Side-chain replacements in a minibinder against GDP-mannose pyrophosphatase

The target was GDP-mannose pyrophosphatase from Planctomycetota.

Target sequence: MAKVNQVHKVFETNWFSLEAVLCDFFIEPYYRLSCNDSVSIIAKTSEEKIILIRQYRPPLETFTLELPSGYIDKEELPEDAIKRELKEETRFVCNSVDYLGTLKICPSRINNTLHVFFGKDASLIEETKQNEDKEVEVVLAAKEEISRMILKNEFVESSGIAVFFLAQLKGYL

Starting binder sequence: SSDDDLSDVDLSGFSPEARRLLEELIQFAKENPDEESIEEFRRMMFQILMRFKGSPEEAEVVEALYEIKRKFIAAVERAEQ

Structure prediction before any mutation:
Amino acid sequence: MAKVNQVHKVFETNWFSLEAVLCDFFIEPYYRLSCNDSVSIIAKTSEEKIILIRQYRPPLETFTLELPSGYIDKEELPEDAIKRELKEETRFVCNSVDYLGTLKICPSRINNTLHVFFGKDASLIEETKQNEDKEVEVVLAAKEEISRMILKNEFVESSGIAVFFLAQLKGYL
Amino acid sequence: SSDDDLSDVDLSGFSPEARRLLEELIQFAKENPDEESIEEFRRMMFQILMRFKGSPEEAEVVEALYEIKRKFIAAVERAEQ
């Protein structure tokens, strides 16, 4: 089993630090991003629509379709984080959520854990349409529409595809 | 619908430390099926979550935590009915 000898922080932002990991397997440092754990959800309305968001991603210089997601704040349980993020991003709420599992998003570069949830009977807490000026646009889609989007390269965000597949394998979809 | 019995949680695949901590949480849940105990349950759950964060067992431990929580909440609901 590889043994980590040292970890050095190389650069830090409010959202992540770049760290050099020194271990027995590598002569040179292996660099990683260290950041908070995160949460994501397949949230389904009573009309059987899955709640997606479209947001601008500066690293890609374009918009992507994604599941609602976000970082876990300190001293926050994962299920509390996902309920908060779902409400903040979409104005939908789920009274209860089921835990689907954990994922490692990019183990060659990022050390955080993604905690994944399923929520049913998501309901909008405001009856009006969302603000047109929001950074995040809410998109409701049936599971068959999401499958088609994946096949047509319209939904390309990898963790969302993995979560969708995990939910199907576990019988939630 | 799910199995609501805390005795049915399978701990056979866990390290001795994980098993001990999960057993303590299960025992707490069995002894305290009431709304007043939910906050302490959440504190215990958080402590276990933090103990195994980043470990090889993390995924299995977290899954067990949420199974135990679901059964605990069901027991609380039954006791409040």

All structures, and every gain, loss or preservation of binding, were computed rather than measured.

The first candidate put alanine in place of Arg42, in the binder's second helix, and computed binding fell far below that of the starting design, the initial reference. Arginine had rested against target Leu77 and formed salt bridges with target Glu79 and Asp80. Alanine has neither the reach nor the charge for this acidic patch, which probably explains why no reliable bound arrangement emerged.

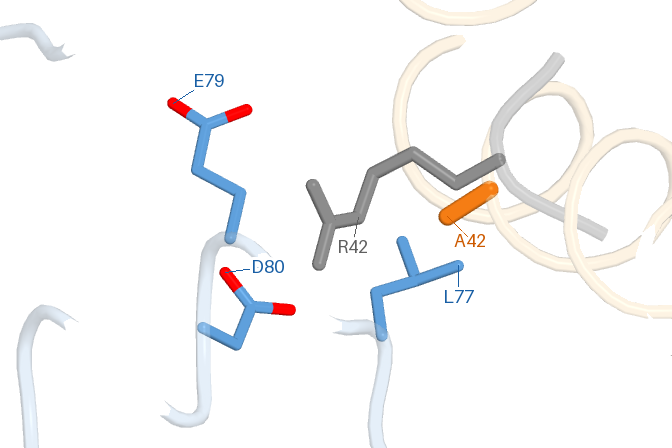
Alanine (orange) in place of binder Arg42 (gray), with target Leu77, Glu79 and Asp80 (blue). In every panel, a dashed line is a polar contact in that particular model; the text follows the consensus of the predictions, so the two can differ.

Leucine in place of loop residue Lys53, with glutamate in place of Tyr66 in the third helix, was predicted to weaken binding greatly. The lysine had only grazed target Asp37, but the tyrosine had lain against target Glu79, Tyr99 and Phe117 and hydrogen-bonded to the Glu79 backbone. The candidate could not be placed with confidence. Trading a ring for an acid beside another acid was a plausible cause, although neither replacement was tested alone.

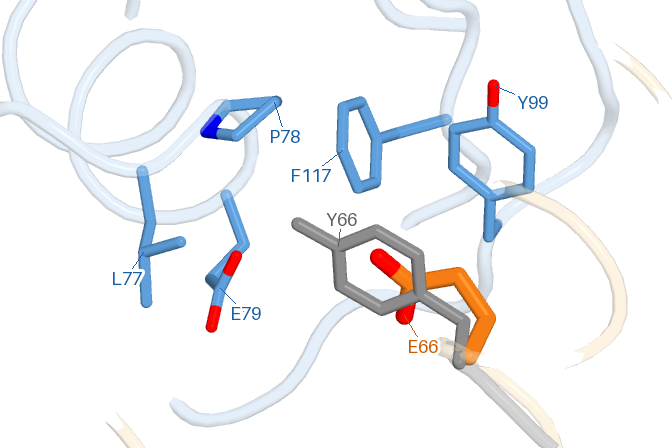
Glutamate in place of binder Tyr66, overlaid on the earlier pose, with target Glu79, Tyr99 and Phe117.

Tyrosine in place of Phe46, in the second helix, was predicted to boost binding, and this candidate became the reference. Both rings lay against target Glu75 and Leu77. The added hydroxyl may have suited this partly polar surface, but the unchanged contacts did not explain the gain.

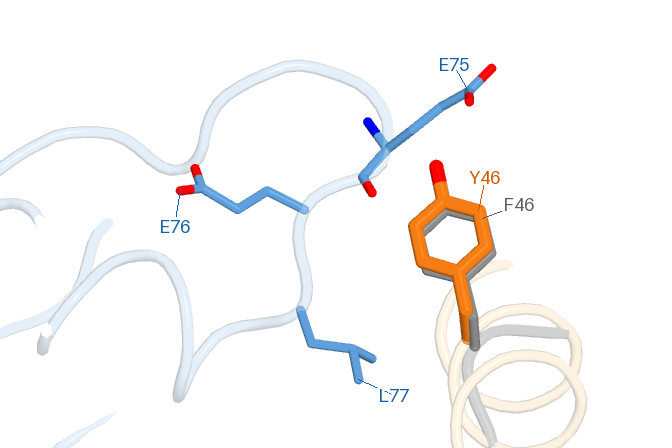
Tyrosine in place of binder Phe46, with target Glu75, Glu76 and Leu77.

With isoleucine in place of both Val62 and Lys69, in the third helix, the next candidate came out far behind in the prediction. Valine had fitted against target Tyr99 and His115, while lysine had paired with target Glu79. No dependable complex emerged afterward. Crowding at position 62, the lost charge at position 69, or both could have been responsible.

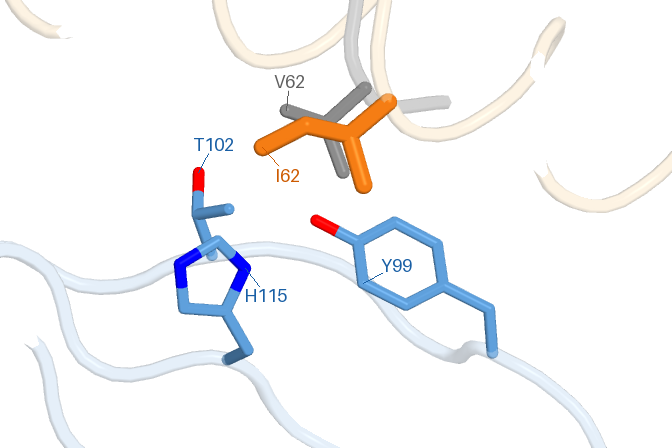
Isoleucine in place of binder Val62, with target Tyr99, Thr102 and His115.

Arginine in place of Gly54, in a binder loop, sent computed binding up and joined Tyr46 in the reference. Glycine had made no lasting contact. Arginine formed a salt bridge with target Asp37, hydrogen-bonded to the target's Cys35 backbone and Asn111, and lay along target Asn111 and Asn112. Its length and its positive, hydrogen-donating tip apparently let it engage polar loops that glycine could not reach.

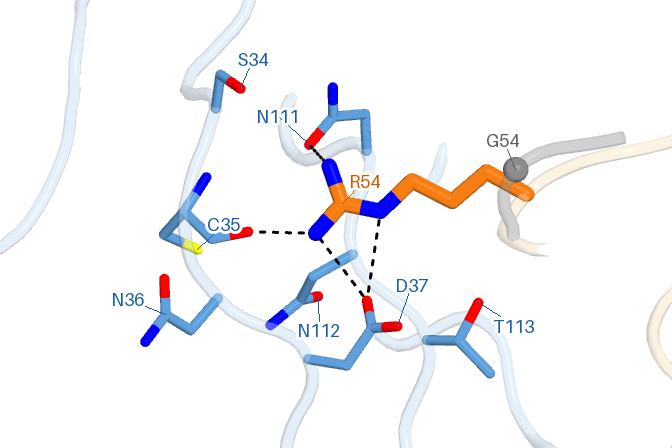
Arginine in place of binder Gly54, with target Cys35, Asp37, Asn111 and Asn112.

Threonine in place of Asp34 left computed binding about the same and was not kept. Neither side chain at this binder loop position touched the target consistently, so removing the charge probably mattered little to the interface.

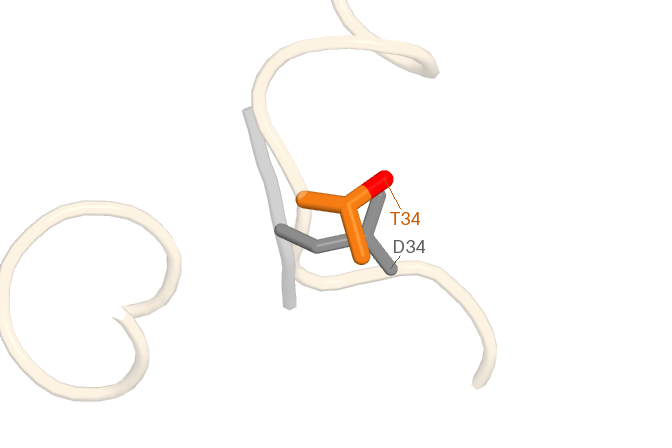
Threonine in place of binder Asp34, with no target residue near enough to draw.

Tyrosine in place of Arg42, together with histidine in place of Tyr66, was predicted to diminish binding sharply. In the reference, the arginine had met target Leu77 and Asp80, and the tyrosine had covered target Glu79, Tyr99 and Phe117. The candidate's position on the target was uncertain. Removing a positive charge and shrinking a ring could each have hurt, but their effects could not be separated.

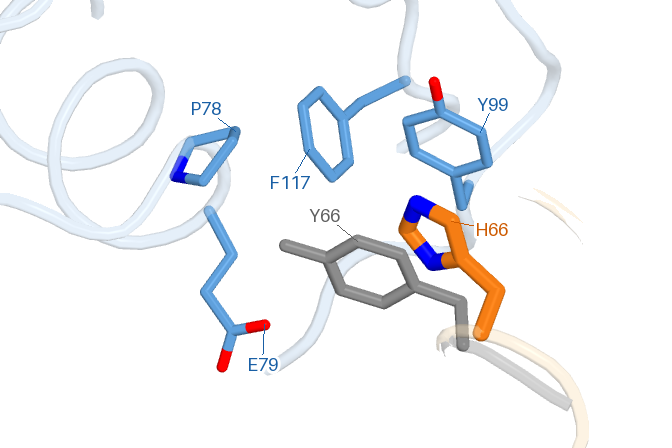
Histidine in place of binder Tyr66, overlaid on the earlier pose, with target Glu79, Tyr99 and Phe117.

Lysine in place of Tyr66 and phenylalanine in place of Lys69 brought computed binding down steeply. The pair effectively exchanged the aromatic and positive positions on the third helix, and no convincing bound structure resulted. The ring against target Tyr99 and Phe117 and the charge beside target Glu79 apparently could not trade places.

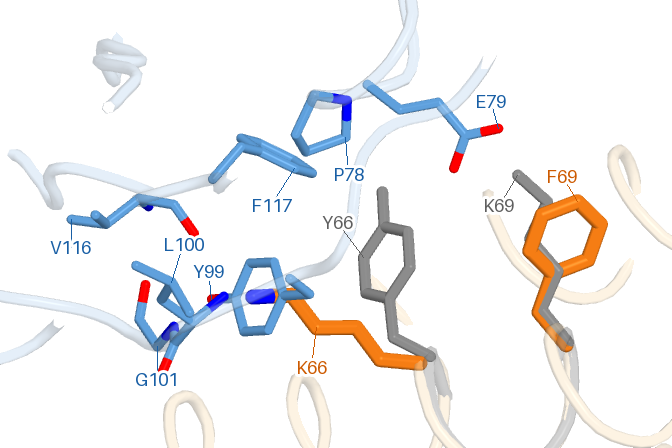
Lysine in place of binder Tyr66 and phenylalanine in place of Lys69, overlaid on the earlier pose, with target Glu79, Tyr99 and Phe117.

A candidate with lysine in place of Glu60, in the third helix, came out level in the prediction, so the reference stood. Neither residue made steady contact with the target. A salt bridge between binder Glu63 and target Lys170 disappeared, suggesting that this pairing contributed little.

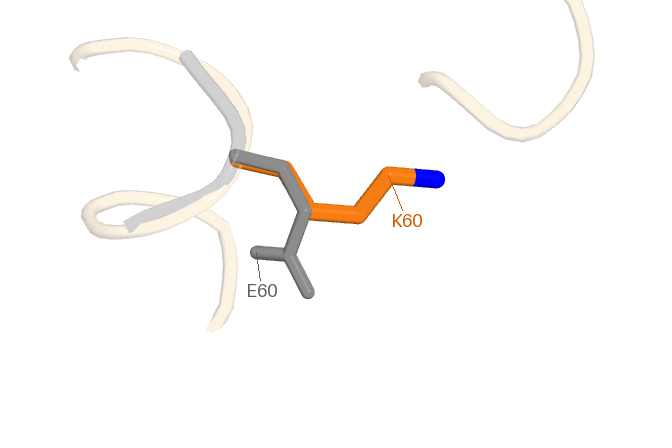
Lysine in place of binder Glu60, with no target residue near enough to draw.

Phenylalanine in place of Tyr66 was predicted to weaken binding and was set aside. The ring still sat against target Glu79, Tyr99 and Phe117, so the contacts offered no direct explanation. Only the hydroxyl had been removed. Because the tyrosine had hydrogen-bonded to target Glu79 in the starting model, a polar contribution seemed possible, though that bond was not evident in the current reference.

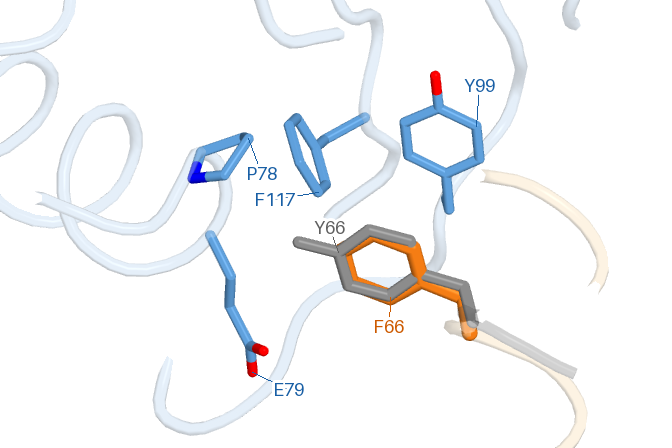
Phenylalanine in place of binder Tyr66, with target Glu79, Tyr99 and Phe117.

With asparagine in place of Arg54, computed binding went down, and arginine stayed. Asparagine found a hydrogen bond to target Lys104 but gave up the contacts with target Cys35, Asp37, Asn111 and Asn112. A short, neutral amide seemed only a partial substitute for the long, charged side chain.

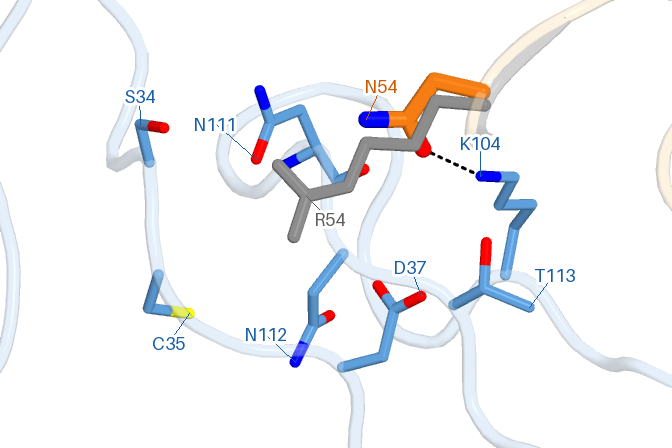
Asparagine in place of binder Arg54, with target Cys35, Asp37, Lys104 and Asn111.

Tyrosine in place of Lys69 was predicted to leave binding essentially unchanged and was not carried forward. The salt bridge to target Glu79 gave way to a glancing contact, and binder Tyr46 lost a hydrogen bond that it had made to the target's Glu75 backbone in the reference. Neither interaction therefore appeared essential.

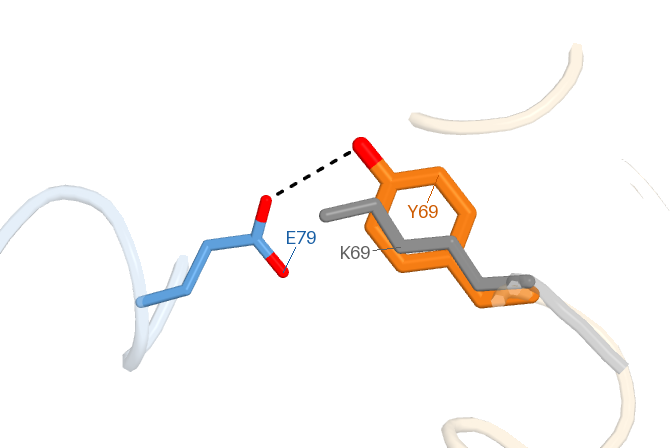
Tyrosine in place of binder Lys69, with target Glu79.

Tryptophan in place of Arg54 came out far behind in the prediction. Arginine's network around target Asp37 and Asn111 was gone, and the binder had no trustworthy placement. A broad, rigid, uncharged ring was probably a poor match for these polar loops.

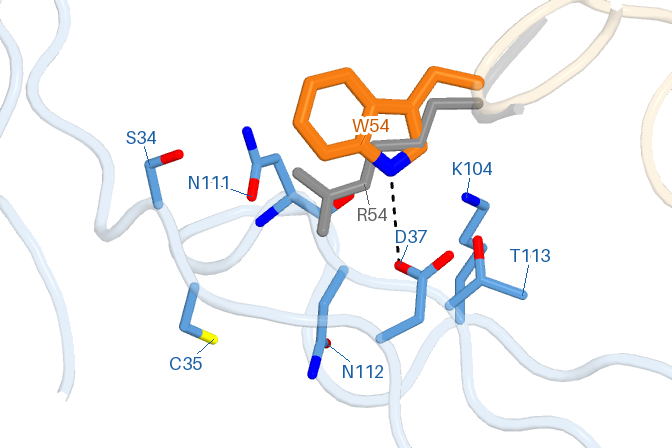
Tryptophan in place of binder Arg54, with target Cys35, Asp37, Asn111 and Asn112.

Isoleucine in place of Arg54 was predicted to diminish binding greatly. Only a faint touch on target Asn111 remained of arginine's contacts, and binder Glu63 lost its salt bridge to target Lys170. A branched hydrocarbon side chain offers neither charge nor hydrogen bonds, which may be why the loss was larger than with asparagine.

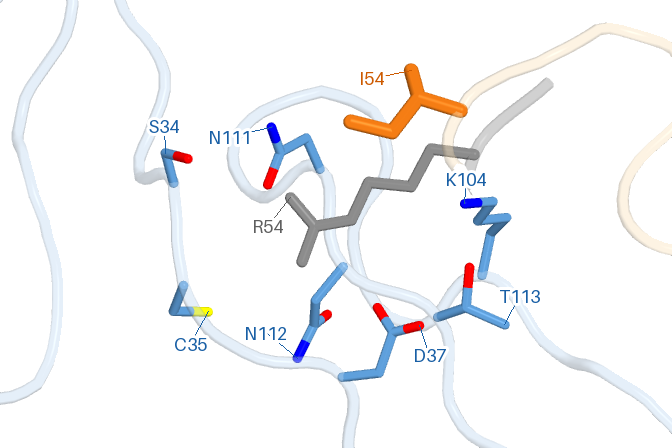
Isoleucine in place of binder Arg54, with target Cys35, Asp37, Asn111 and Asn112.

Alanine in place of Val62 and aspartate in place of Glu63, both in the third helix, were together predicted to strengthen binding and entered the reference. Alanine kept the contact with target Tyr99 but not with target His115. Aspartate gave up the salt bridge to target Lys170 and merely brushed target Tyr99 and Gly101, while binder Tyr46 lost its hydrogen bond to the target's Glu75 backbone. These losses did not explain the gain. Smaller side chains may have let the helix settle more comfortably, but neither replacement could be credited alone.

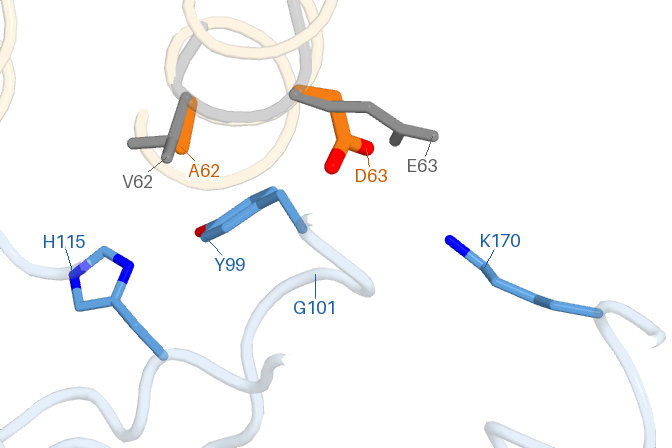
Alanine in place of binder Val62 and aspartate in place of Glu63, with target Tyr99, Gly101, His115 and Lys170.

This candidate was the best overall. Carrying Tyr46, Arg54, Ala62 and Asp63, it came out far ahead of the starting design in the prediction, with a confidently modelled interface.

Final binder sequence: SSDDDLSDVDLSGFSPEARRLLEELIQFAKENPDEESIEEFRRMMYQILMRFKRSPEEAEVADALYEIKRKFIAAVERAEQ

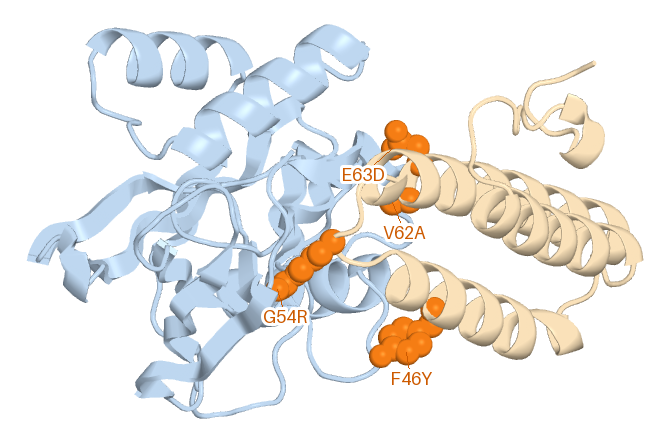
The whole final complex, with the target pale blue, the binder pale orange and the side chains that differ from the start as orange spheres.

The predictions favored long, positive side chains facing the target's acidic patches: binder Arg42 at target Glu79 and Asp80, and binder Arg54 at target Asp37 and the neighboring polar loops. They preferred tyrosine to phenylalanine both at binder position 46, against target Glu75 and Leu77, and at position 66, against target Glu79, Tyr99 and Phe117. Near target Tyr99, they favored the shorter binder pair Ala62 and Asp63.

Binder Leu49, against target Pro78, and binder Glu58, paired with target Lys104 and hydrogen-bonded to target Thr113, also belonged to the final interface but were never varied. Binder positions 34, 60 and 69 each tolerated the single replacement tried. The predictions argued against cutting Arg42 back to alanine, against uncharged and especially hydrophobic residues at position 54, against isoleucine at positions 62 and 69 together, and against every candidate that gave up Tyr66.